# Nanobody variants against a Mesorhizobium nuclear transport factor 2 family protein

Target: MDESCTWHTPGKSPIAGDYEGREATFGQFGRYGGETNGTFRADLLHVMASEDGRVVGVHRNTGERNGKRLDVLCCIVFDIKNGKVIDGREHFYDLYAWDAFWA

Starting nanobody, numbered sequentially along the chain: EVQLVESGGGLVQPGGSLRLSCAASGYTLSGKLAGWYRQAPGKGREFVAAIEPDGDTVYADSVKGRFTISRDNSKNTVYLQMNSLRAEDTAVYYCAAEVDLFSAAFYWGQGTQVTVSS

A model of the two together, with the target as the first chain:
Amino acid sequence: MDESCTWHTPGKSPIAGDYEGREATFGQFGRYGGETNGTFRADLLHVMASEDGRVVGVHRNTGERNGKRLDVLCCIVFDIKNGKVIDGREHFYDLYAWDAFWA
Amino acid sequence: EVQLVESGGGLVQPGGSLRLSCAASGYTLSGKLAGWYRQAPGKGREFVAAIEPDGDTVYADSVKGRFTISRDNSKNTVYLQMNSLRAEDTAVYYCAAEVDLFSAAFYWGQGTQVTVSS
């Protein structure tokens, strides 16, 4: 991760937002773990890259929280410069399910 | 089976030091993002420190200059040296390691209690 990286989580849930810098980005990743009591998983299914070095990762996101279960696909679009992620943007196949899980 | 096992927690007076260890089994930490988080009662899990695959380190502002993360690849272990401890550092400390490249998910340890009290 680049020192000035940015991370973007969509939706209207309490965890949605734009996170600037590595500390804020790693804080968001920690929130997924903490709010699910360690059950949040992201299983990598596919990785695709454009000729200009943009990378898309497709993940299956699962977890348990407050009696709810998450099972959604997510595309994360990464901008990479000099071998480091400078931007990551999450796109969920079912954003309604994502928002409901974190409500 | 992947396991991250923390050790080194305990009770310490303000100004004291502790060294936490996180040993991995069933998973190789070399070349992975790994780090430490903490959670106080009634609060969210807070980022403390991370060590990136290339060895670069990241710290939360609240611990900068007091805590040092390091990794020993030969022992498949990540450490957190905590100096100048304060009451607000009291929490359960969790080891974390990235699951996959380009992933926002971690494997987690079960946590070790750190208590800073007079």

All structures and binding outcomes here were computed, and none came from an assay.

## E52L + D100R

In the nanobody's CDR2, E52 formed a salt bridge with target R22 and a hydrogen bond to the M1 backbone, while D100 in CDR3 rested against target L44. The variant was predicted to bind worse than the starting design, which remained the current lead. L52 touched target M1, R22 and F26, and R100 still met L44. Leucine could make neither polar interaction, a plausible cost, though the two changes were not separated here.

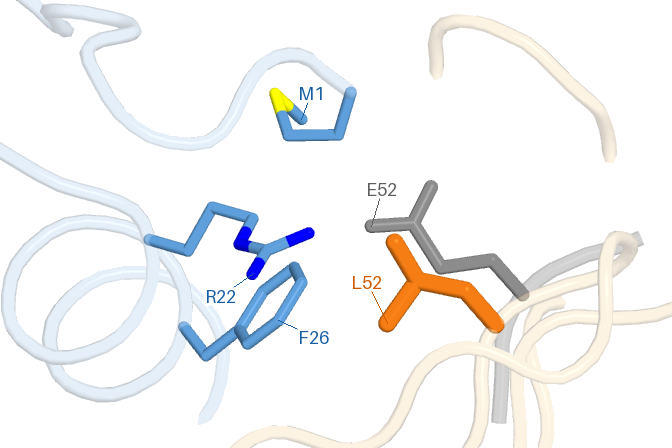
E52L near target M1, R22 and F26, with the old side chain gray, the new one orange and target residues blue. Dashes in these pictures mark polar contacts in a single prediction; the discussion ignores those that don't recur across predictions.

## V58D + F102L

V58 in CDR2 lay against target R22 and F26, and F102 in CDR3 against target F78, I80 and V85. Predicted binding was about the same, so neither change was kept. D58 traded F26 for a salt bridge with R22, while nanobody E52 lost its bridge and its hydrogen bond. L102 touched target V55 and F78 and hydrogen-bonded through its backbone to H59. Gains and losses may have cancelled.

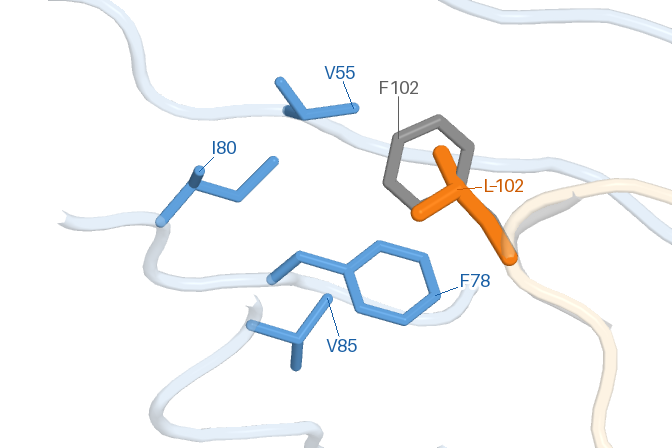
F102L with target V55, F78, I80 and V85.

## A50V + E52F

A50 in CDR2 touched target F26, and E52 held its polar links to target M1 and R22. This pair was predicted to bind worse and was dropped. V50 and F52 both met F26, and F52 also touched M1, but the polar links disappeared and nanobody F102 lost target I80. As with leucine, hydrophobic contact at 52 seemed a poor substitute for glutamate, although V50 may have contributed.

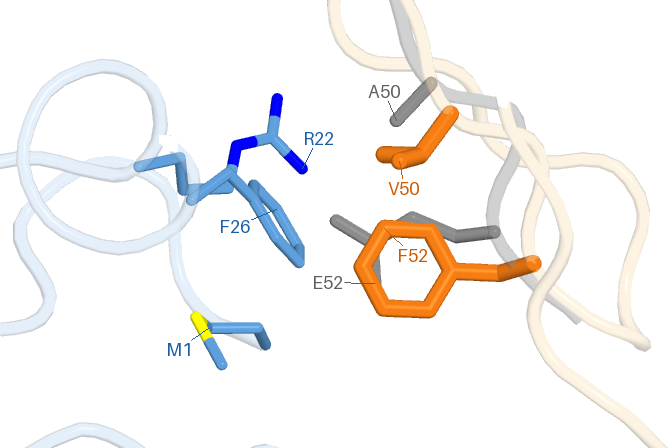
E52F and A50V with target M1, R22 and F26.

## V99I + F102L

V99 in CDR3 only grazed target A42, while F102 sat against target F78, I80 and V85. The variant was predicted to bind better and became the current lead. I99 reached target R41, and L102 touched V47 and F78, with a backbone hydrogen bond to H59. The longer isoleucine and more compact leucine may have seated the loop better on the target's strands, but neither was tried alone.

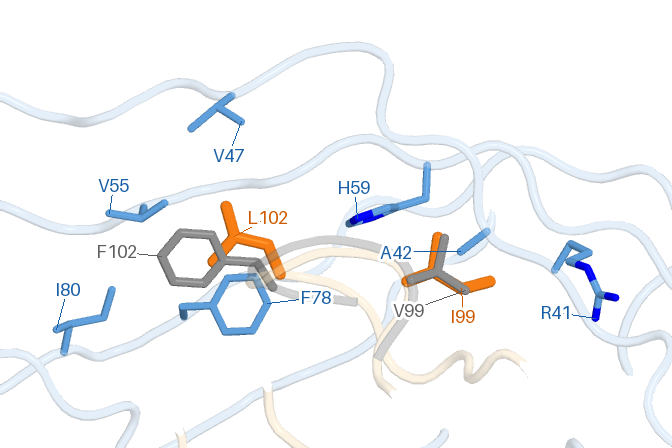
F102L and V99I with target R41, A42, V47, H59 and F78.

## L33M + F106L

L33 in CDR1 contacted target F26, and F106 in CDR3 contacted target F29. Predicted binding hardly moved, and the current lead stood. M33 and L106 kept the same partners, suggesting that these helix phenylalanines accepted other hydrophobic side chains. Elsewhere, nanobody E52 lost its hydrogen bond and I99 lost target R41.

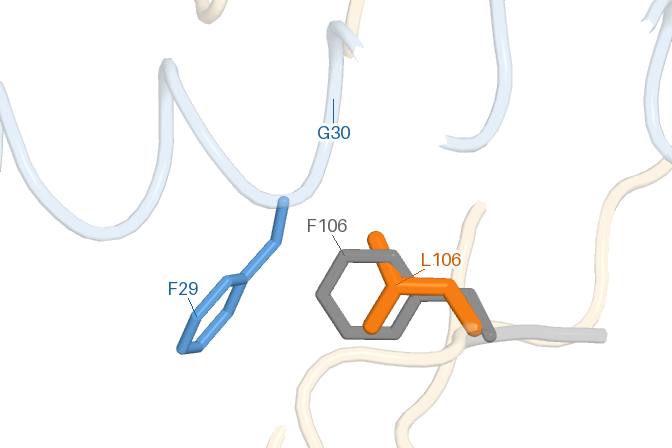
F106L with target F29 and G30.

## Y107F

Y107 in CDR3 had only marginal contact with target R41. Removing its hydroxyl made no real difference to predicted binding, and the change was left out. F107 was just as peripheral, so the hydroxyl probably did little at the interface.

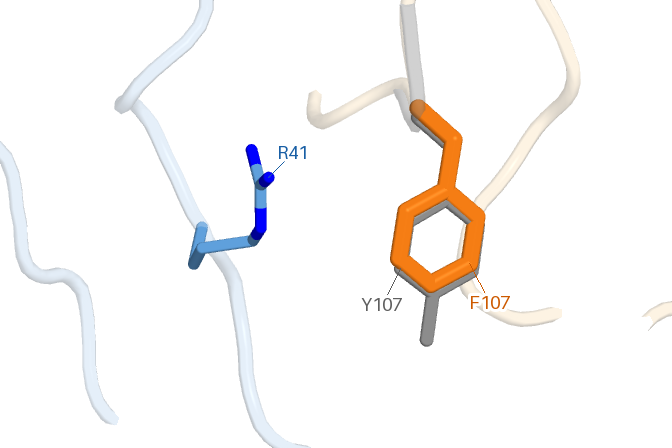
Y107F beside target R41.

## A104P

A104 in CDR3 touched F29 and Y32 on the target's helix. With proline there, the nanobody was predicted to bind better, making this the current lead. P104 kept both contacts and added W7, A42 and I76 on the target's strands, while neighboring nanobody S103 gained a hydrogen bond to the A42 backbone. The ring probably filled the hydrophobic space between helix and sheet more fully, and may also have steadied the loop.

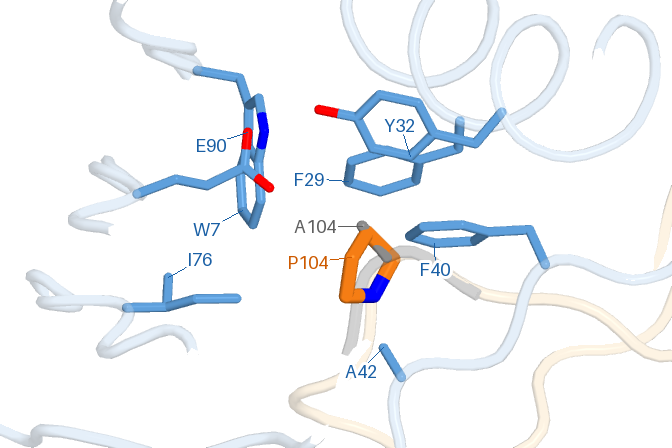
A104P among target W7, F29, Y32, A42 and I76.

## L102I + P104W

Nanobody L102 touched target F78 and hydrogen-bonded to H59, while P104 occupied the pocket around target W7, F29 and Y32. The variant was predicted to bind far worse and was discarded. I102 kept F78 but lost the hydrogen bond. W104 met target M1, W7, F29 and F78, giving up Y32, A42 and I76, and nanobody I99 lost target R41. A bulky, rigid indole may have displaced the loop, and branching near the backbone at 102 could also have hurt.

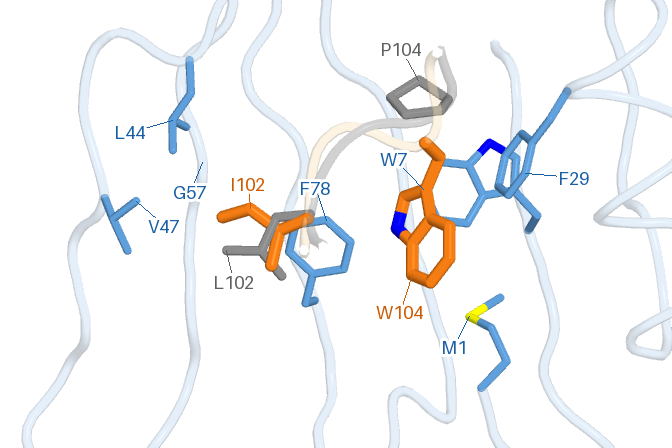
P104W and L102I with target M1, W7, F29 and F78.

## Y59V + P104T

Y59 in CDR2 brushed target E23, and nanobody P104 contacted target W7, F29, Y32, A42 and I76. The prediction came out about level with the current lead, which was retained. V59 remained marginal, and T104 held the aromatic partners without A42 or I76. A compact side chain reaching those aromatics may have been enough.

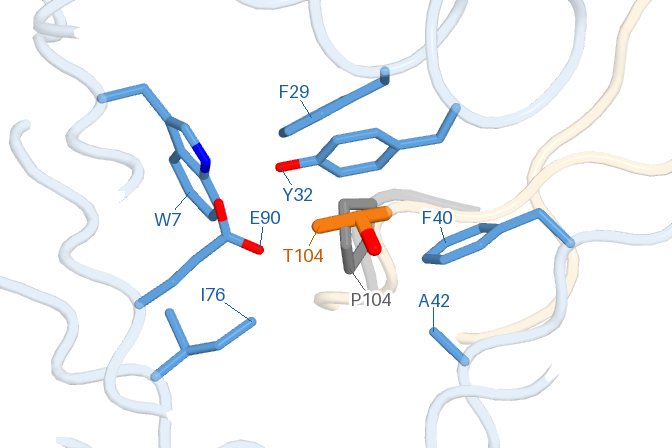
P104T among target W7, F29, Y32, A42 and I76.

## D54N + S103L

D54 in CDR2 formed a salt bridge with target K84, and S103 in CDR3 hydrogen-bonded to the backbone of target A42. Together the changes were predicted to bind worse and were not kept. N54 had no lasting contact, and L103 exchanged the hydrogen bond for contact with target A42, L44 and H59. Nanobody D56 also lost its bridge to target R22, and P104 lost A42. The missing polar interactions probably outweighed the added hydrophobic surface.

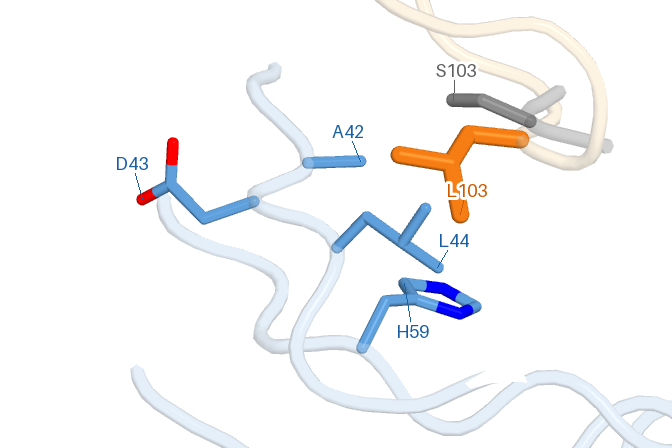
S103L with target A42, D43, L44 and H59.

## L102V

Nanobody L102 lay against target F78, with its backbone bonded to H59. The valine variant was predicted to bind worse, so leucine stayed. V102 touched target L44 and F78 but lacked the hydrogen bond, while nanobody D100 lost target L44 and P104 lost W7. Isoleucine had dropped the same bond, suggesting that side chains branched at the beta carbon shifted this stretch of loop unfavorably.

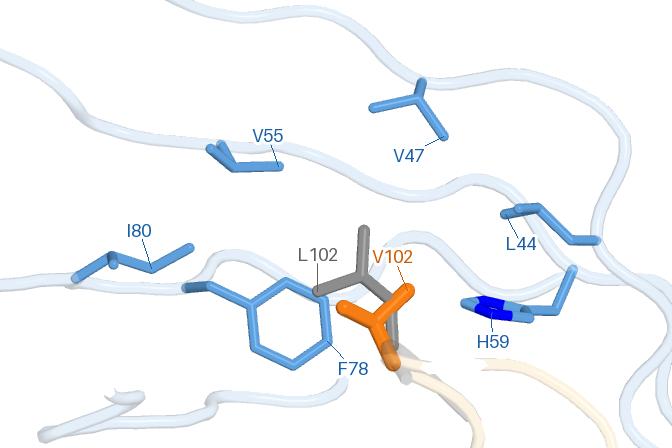
L102V with target L44, V47, H59 and F78.

## V58A + A105L

Nanobody V58 contacted target R22 and F26, and A105 in CDR3 sat against target F40, R41 and A42. This variant was predicted to bind far worse and was set aside. A58 kept only R22, to which nanobody T57 gained a backbone hydrogen bond. L105 found no new partners, while nanobody I99 lost target R41 and W108 lost G38. Leucine may have been too large and pushed CDR3 outward, though it was not tested alone.

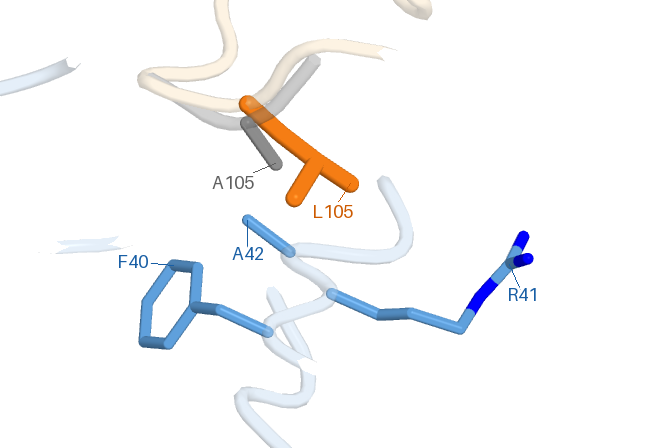
A105L against target F40, R41 and A42.

## L33R + P104R

Nanobody L33 touched target F26, and P104 filled the pocket between the target's helix and sheet. Predicted binding was essentially unchanged, and the current lead stayed. R33 still met F26. R104 kept much of the pocket, adding a salt bridge with target E90 and a hydrogen bond to N61. Those gains may have been offset, since nanobody E52 lost its salt bridge, S103 its hydrogen bond and D100 its contact with target L44.

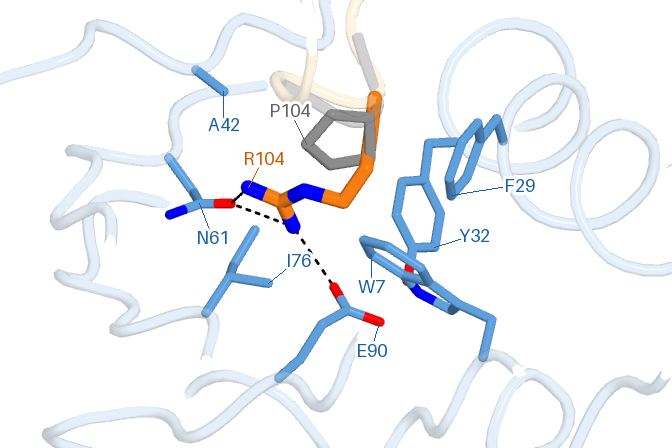
P104R with target W7, F29, Y32, N61 and E90.

## D54Q + P104A

Nanobody D54 paired with target K84, and P104 reached from target F29 and Y32 across to W7, A42 and I76. The variant was predicted to bind worse and was not adopted. Q54 made no stable contact, and A104 retained only F29 and Y32. Nanobody D56 lost its bridge to target R22 and S103 its hydrogen bond, although D100 gained one to target H59. Undoing the proline likely explained part of the decline, and losing the charge at 54 may have added to it.

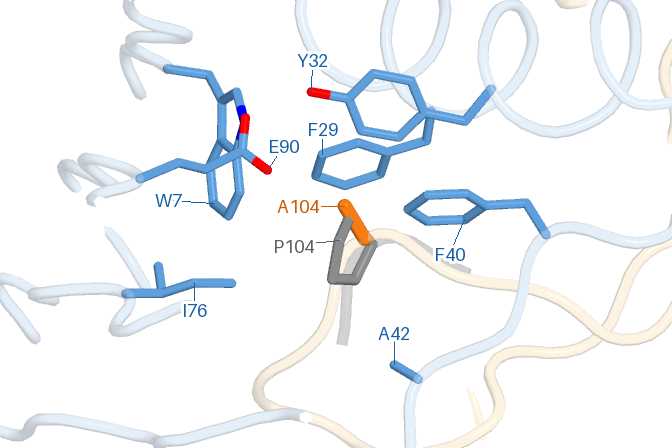
P104A among target W7, F29, Y32, A42 and I76.

## D100R

Nanobody D100 rested against target L44. Reversing its charge left predicted binding about the same, and aspartate was retained. R100 still touched L44, although nanobody P104 lost target W7 and A105 lost A42. This tolerance pointed to E52L as the likelier problem in the first variant, albeit on a different background.

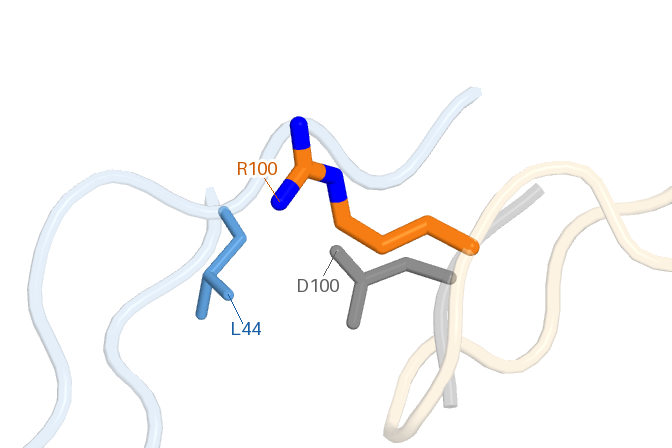
D100R beside target L44.

## V58S + L101E

Nanobody V58 contacted target R22 and F26, whereas L101 in CDR3 had no consistent partner. The pair was predicted to bind better and became the current lead. S58 only skimmed R22 and F26, and E101 had no consistent partner either, so the contacts did not explain the gain. The result did suggest that valine at 58 was dispensable, making A105L the likelier cause of the earlier large drop.

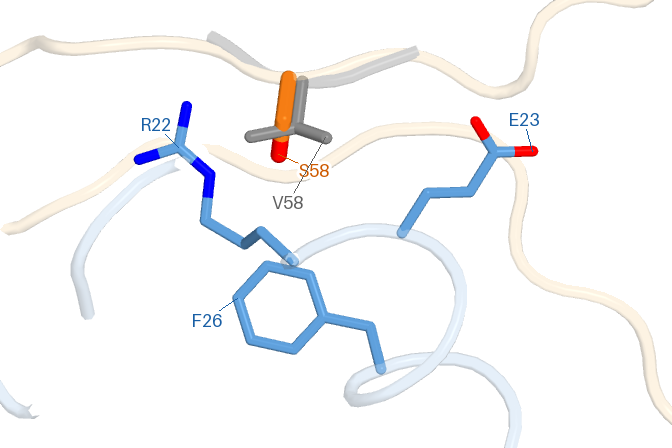
V58S near target R22, E23 and F26.

## T57S

T57 in CDR2 made only glancing contact with target R22. Serine was predicted to bind about equally well and was not carried forward. It was similarly marginal, so threonine's methyl group seemed to matter little.

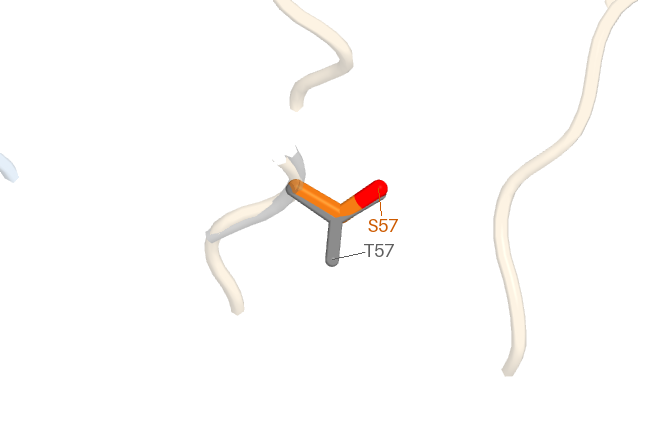
T57S, with no target residue close enough to be drawn.

## I99E

Nanobody I99 lay along target R41. Predicted binding stayed about level with glutamate, so isoleucine remained. E99 added a salt bridge with R41 and a hydrogen bond to the target's A42 backbone, but sat near the negatively charged D43. That repulsion, plus the loss of nanobody D61's backbone hydrogen bond to target E23, may have cancelled the benefit.

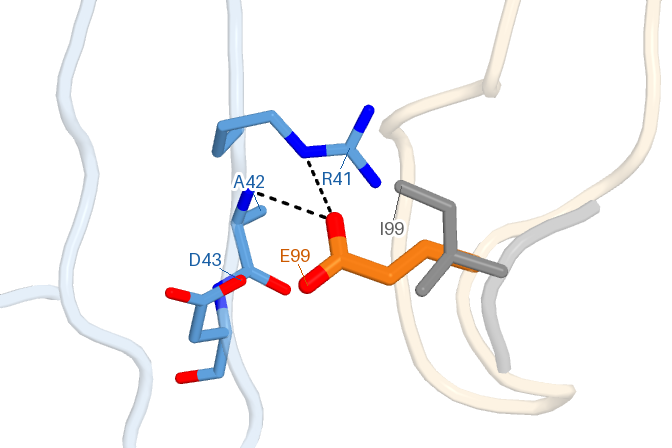
I99E with target R41, A42 and D43.

## The best design and what this target favors

The best design carried V58S + V99I + L101E + F102L + A104P. It was predicted to bind far better than the starting nanobody, with a confidently modelled interface.

Final sequence: EVQLVESGGGLVQPGGSLRLSCAASGYTLSGKLAGWYRQAPGKGREFVAAIEPDGDTSYADSVKGRFTISRDNSKNTVYLQMNSLRAEDTAVYYCAAEIDELSPAFYWGQGTQVTVSS

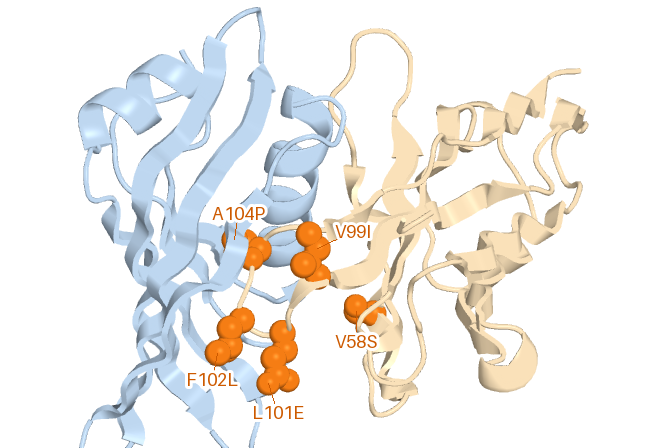
The whole final complex, with the target pale blue, the nanobody pale orange and side chains that differ from the start as orange spheres.

The predictions favored a closely fitted CDR3. Proline at 104, between target W7, F29, Y32, A42 and I76, gave the only gain isolated to a single change, though threonine and arginine appeared tolerable in paired variants. Leucine at 102, beside target V47 and F78, was preferred to valine and allowed the backbone bond to H59. Small residues seemed best suited to 103 and 105, against the target strand around A42, while 99 accepted isoleucine or glutamate beside R41.

The target's helix was covered largely by hydrophobic and aromatic nanobody residues: L33, Y37, F47 and A50 at F26, F106 at F29, and W108 at G30 and G33. Of these, Y37, F47 and W108 were never varied. In CDR2, the predictions favored keeping acidic E52, D54 and D56 facing target R22 and K84, although that evidence came from paired changes and D56 was never replaced.

They argued against valine at 102 and, less directly, against isoleucine there, hydrophobic residues at 52, neutral amides at 54, tryptophan at 104 and leucine at 103 or 105. New salt bridges at 58, 99 and 104 brought no predicted gain, each arriving with losses elsewhere.